Substitutions in a minibinder against a bacterial cytotoxin

The surface of the bacterial cytotoxin covered by the binder was mostly helical, with a stretch of strand from the target's N-terminus alongside. It presented a cluster of isoleucines and a leucine, bordered by glutamates, basic residues and a serine. All structures and effects described here were computed, and none was measured.

Target sequence: MKIVRTDAFKKDFEKLPKTIQEKFEKKIILFISNIKHPSLRVKKMKGHKNRWEASIDMFYRFTFEIHQDFYLFRRIGPHDDVLKRL

Starting binder, 91 residues: MSLSEHIKSNPKSRKYLKDLAKEVEKLEKKGASEEKVEDLFLSFLGKVRAKNWNELKKIIPKVKKIIAKVLKKGKKGTLAAKIIAVLLEDQ

The starting design, which served as the first lead, used its third and fourth helices and the loop between them. From helix 3, L42 touched target I29, L30 and S33, and L45 touched target I29. Loop residue R49 formed salt bridges with target E22 and E25. In helix 4, W53 lay against target I3, F24, I28 and I32, L56 against I32, and I60 against S33, while K64 hydrogen-bonded to S33.

The first design, L56W in helix 4, ranked far lower than the starting binder. The leucine had rested against target I32, whereas the tryptophan variant could not be placed reliably on the target. The large, rigid indole may not have fitted the space beside that isoleucine.

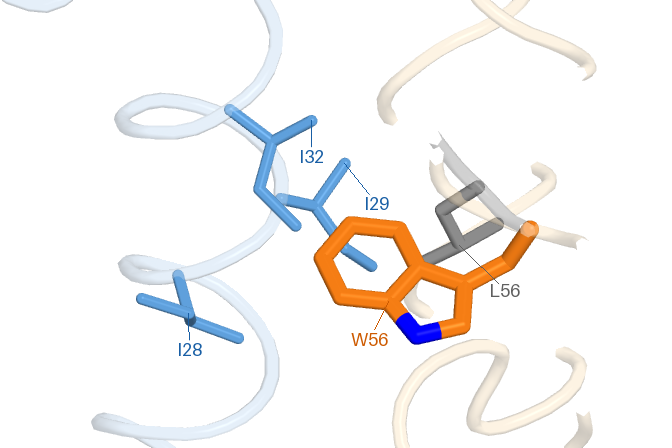
L56W overlaid on the earlier pose near target I28, I29 and I32, with the old side chain gray, the new one orange and target residues blue. Only one of the repeated predictions is pictured each time, with dashes for its possible hydrogen bonds; the text counts only contacts that most of the models share.

L56F was predicted to impair binding, though less severely. Again no dependable pose emerged to replace the leucine's contact with target I32. Both aromatics were hydrophobic, so size or shape was the likelier problem, and leucine stayed.

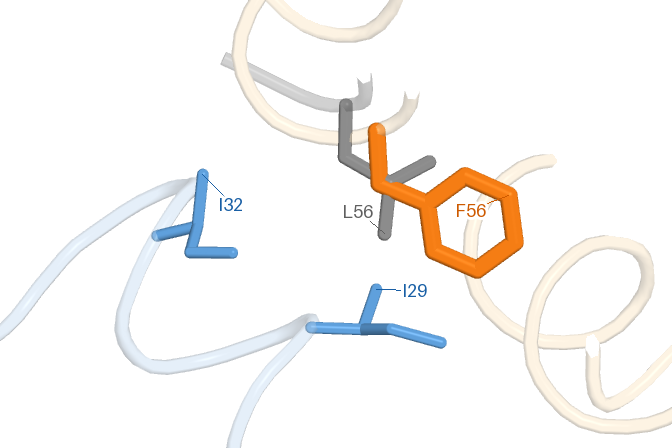
L56F overlaid on the earlier pose, with target I29 and I32.

In helix 3, G46K was predicted to be strongly deleterious. The glycine had only grazed target K26 and I29, and with lysine the binding mode became uncertain. A positive charge would plausibly be unwelcome between a target lysine and a nonpolar side chain.

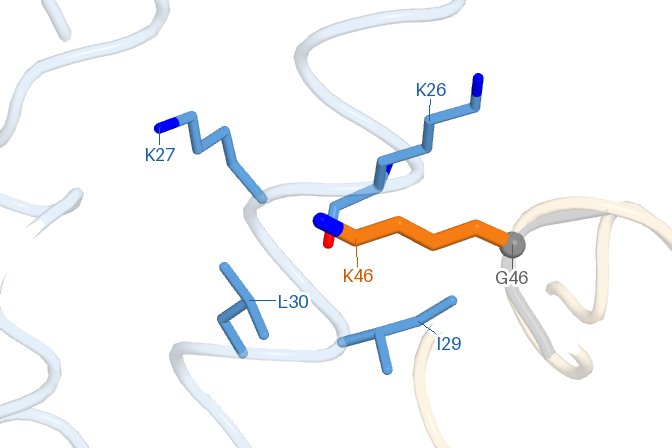
G46K overlaid on the earlier pose, with target K26, K27, I29 and L30.

The loop substitution R49W was predicted to destabilize the complex greatly. Arginine had paired with target E22 and E25, which a neutral indole cannot do in the same way. The variant had no well-defined pose, consistent with a need for charge pairing at this acidic edge.

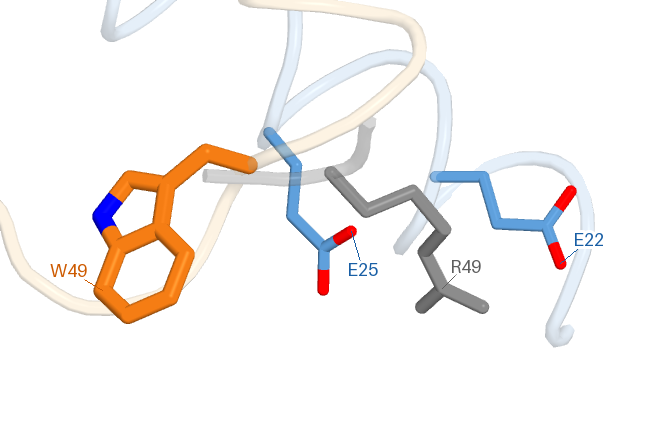
R49W overlaid on the earlier pose, with target E22 and E25.

K57E, in helix 4, was predicted to improve binding. The lysine had made only marginal contact with target M1, K2, I3 and I32. Glutamate hydrogen-bonded to the backbone of M1 and K2 and settled against those residues and I32, although binder L42 lost touch with target L30. A carboxylate can accept hydrogen bonds from backbone amides, and probably suited the positive N-terminal region better than lysine did. This design became the current lead.

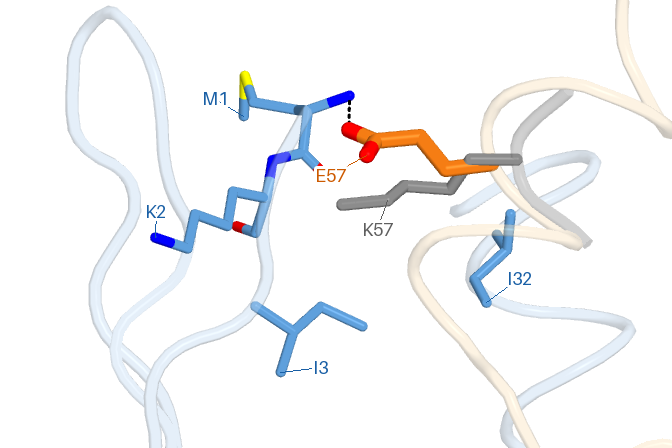
K57E with target M1, K2, I3 and I32.

With K51H in the loop, the design ranked lower than the current lead. Lysine had just reached target E25, and histidine kept no consistent contact with the target. Losing a long, positive side chain near the glutamate may have mattered, but so faint a contact explained little.

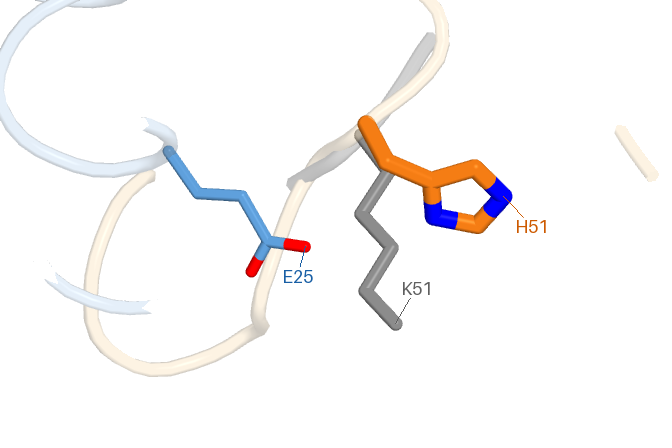
K51H with target E25.

K64N, in helix 4, was predicted to impair binding severely. The lysine had hydrogen-bonded to the backbone of target S33, and the asparagine variant gave no trustworthy pose. Asparagine can donate hydrogen bonds, but it was perhaps too short to do so from here.

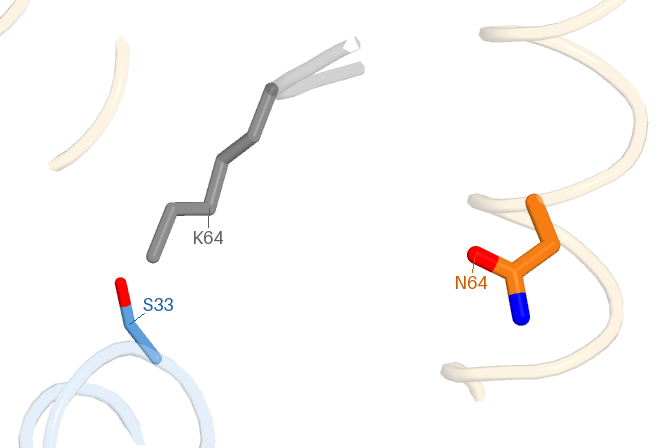
K64N overlaid on the earlier pose, with target S33.

The helix 3 substitution L42N ranked far below the current lead. Leucine had covered target I29 and S33, and without it the binder's placement was unresolved. An amide of similar size was presumably a poor partner for the isoleucine.

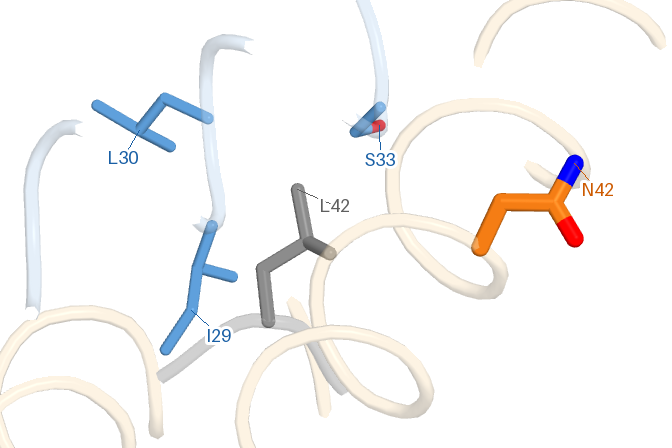
L42N overlaid on the earlier pose, with target I29, L30 and S33.

G46L was predicted to be deleterious. Leucine made fuller contact with target K26 and I29 than glycine had, and binder K51 came to rest against target E25. However, binder L42 lost its contact with I29, and binder E57 its hydrogen bond to the backbone of target K2. The branched side chain may have filled the gap at the cost of crowding its neighbor.

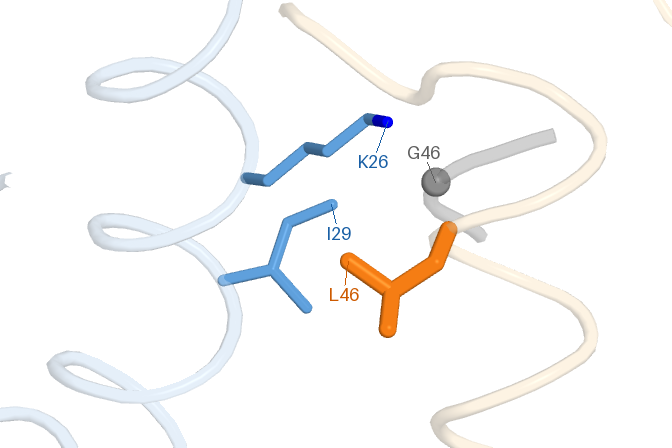
G46L with target K26 and I29.

For L42E, the prediction was a large destabilization of the complex. The leucine's contacts with target I29 and S33 gave way to an uncertain pose. As with asparagine, a polar group seemed ill suited to this spot, and burying a carboxylate would be especially costly.

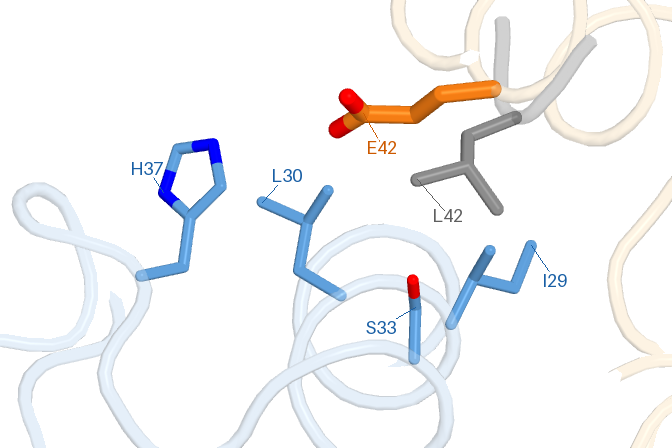
L42E overlaid on the earlier pose, with target I29, L30, S33 and H37.

I60Q, in helix 4, ranked much lower than the current lead. Isoleucine had lain against target I32 and S33, while the glutamine variant found no reliable position on the target. The loss of nonpolar contact with I32 was a likely cause.

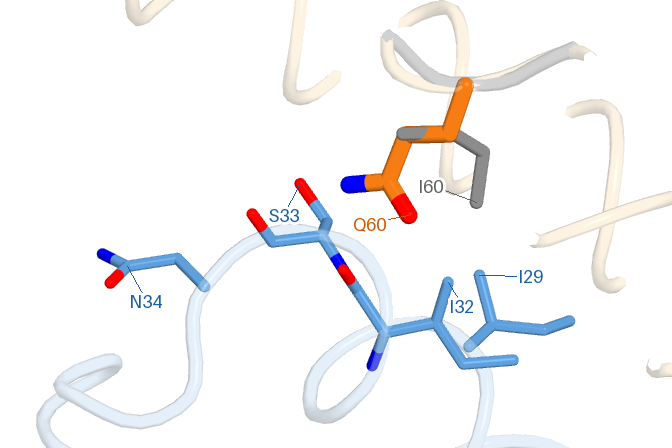
I60Q overlaid on the earlier pose, with target I29, I32, S33 and N34.

K64R was predicted to impair binding. Arginine kept the lysine's hydrogen bond to the backbone of target S33 and made a further bond to that residue, and binder E38 also bonded to S33. These contacts did not explain the decline, a reminder that extra hydrogen bonds need not raise a design's rank.

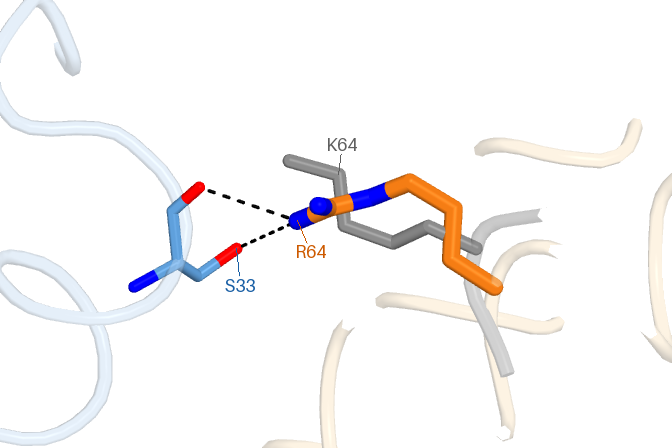
K64R with target S33.

G46M was predicted to stabilize the complex greatly. Where glycine had scarcely met the target, methionine lay across K26, I29 and L30. Binder K51 gained contact with target E25, while binder E57 lost its contact with target M1 and its bond to the backbone of K2. Unlike leucine, methionine reached L30 and left binder L42 on target I29, and unlike lysine it carried no charge. A flexible, unbranched, nonpolar chain therefore appeared to be what fitted. The design, carrying K57E and G46M, became the current lead.

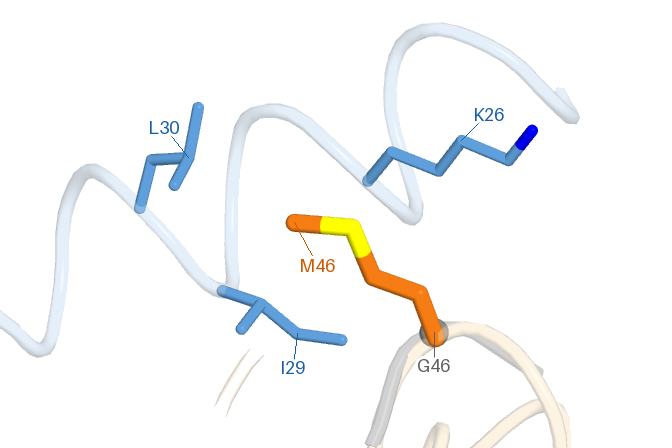
G46M with target K26, I29 and L30.

On that background, K64S ranked far lower. The lysine's bond to the backbone of target S33 was replaced by an ill-defined binding mode. Serine, like asparagine, was short and neutral, suggesting that reach or positive charge mattered, although arginine had shown that these alone did not match lysine.

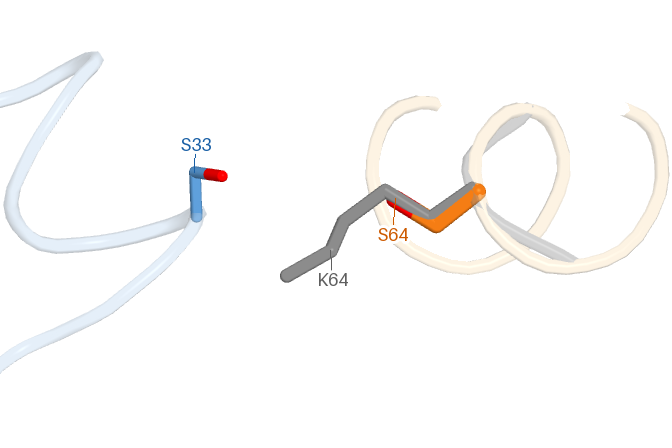
K64S overlaid on the earlier pose, with target S33.

L42D was predicted to be highly deleterious. Aspartate still touched target I29 and exchanged the leucine's packing against S33 for a hydrogen bond. That bond apparently could not repay the cost of a charge beside a hydrophobic patch, in line with the other polar substitutions here.

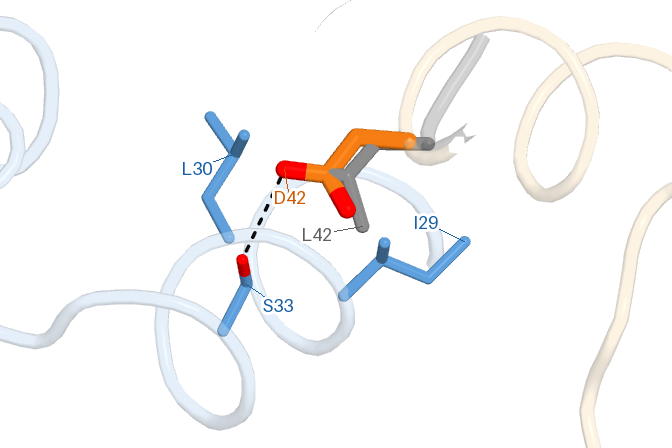
L42D with target I29, L30 and S33.

A large impairment of binding was predicted for R49Y. In the current lead the arginine formed a salt bridge with target E25, and the tyrosine variant could not be positioned with any certainty. As with tryptophan, an aromatic ring seemed no replacement for the positive charge.

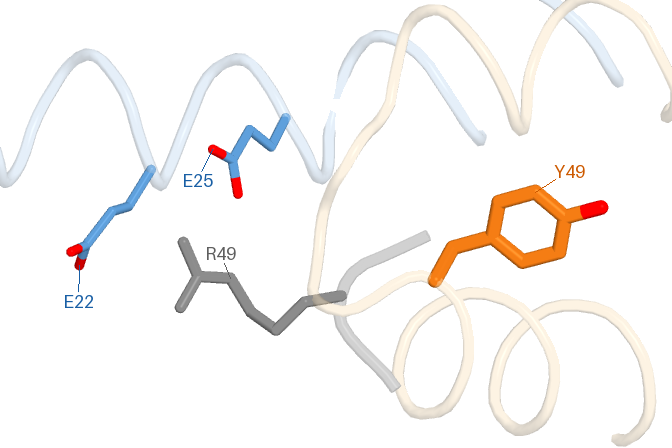
R49Y overlaid on the earlier pose, with target E22 and E25.

W53M, in helix 4, ranked higher than the current lead. Tryptophan had contacted target I3, R5, F24, I28 and F73, and methionine kept I3, R5 and I28. Binder L56 and I60 both gained contact with target I29, and binder R49 with target E22, while binder K51 lost a salt bridge to E25. The slimmer side chain may have let helix 4 seat more closely, outweighing the lost aromatic contacts. The substitution was kept.

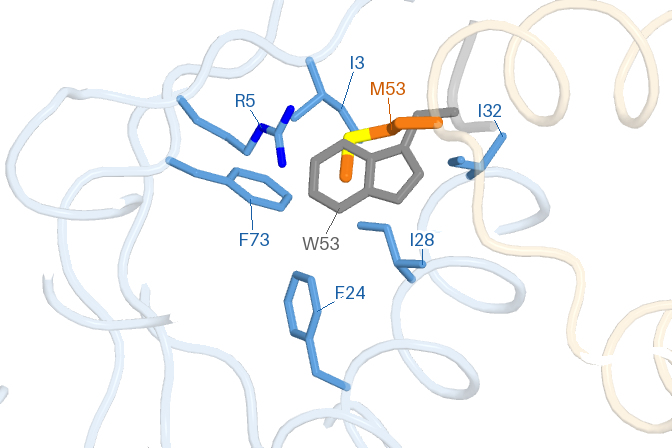
W53M with target I3, R5, F24, I28, I32 and F73.

The best design overall combined G46M, W53M and K57E. It ranked far higher than the starting binder, and its interface was predicted with confidence.

Final binder: MSLSEHIKSNPKSRKYLKDLAKEVEKLEKKGASEEKVEDLFLSFLMKVRAKNMNELEKIIPKVKKIIAKVLKKGKKGTLAAKIIAVLLEDQ

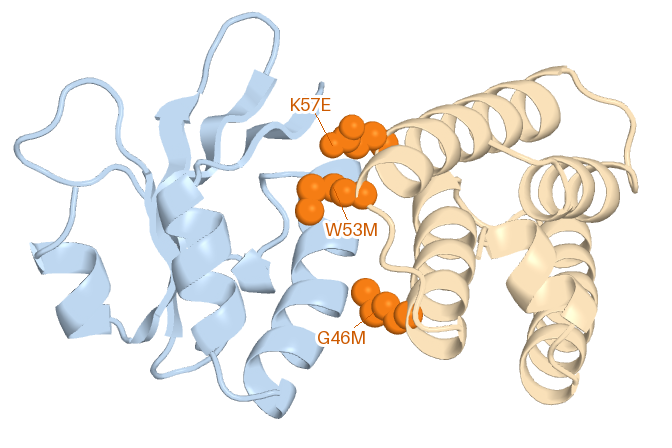
The final complex, with the target pale blue, the binder pale orange and the side chains that differ from the start shown as orange spheres.

For this target, the predictions favored an aliphatic core centered on target I29 and I32, supplied by binder L42, L45, M46, L56 and I60, although L45 was never varied. They favored methionine at binder position 46, spanning target K26, I29 and L30, and methionine over tryptophan at 53, against target I3, R5 and I28. Around that core they favored binder R49 paired with target E22 and E25, K51 beside target E25, and K64 bonded to the backbone of target S33. Glutamate was preferred at binder position 57, where it finally touched target K2 and bonded to the backbone of I3.

The predictions argued against polar or charged side chains at binder position 42, glutamine at 60, aromatics at 49 and 56, lysine or leucine at 46, and histidine at 51. At 64, short polar residues fared much worse than lysine, and even arginine fell behind it.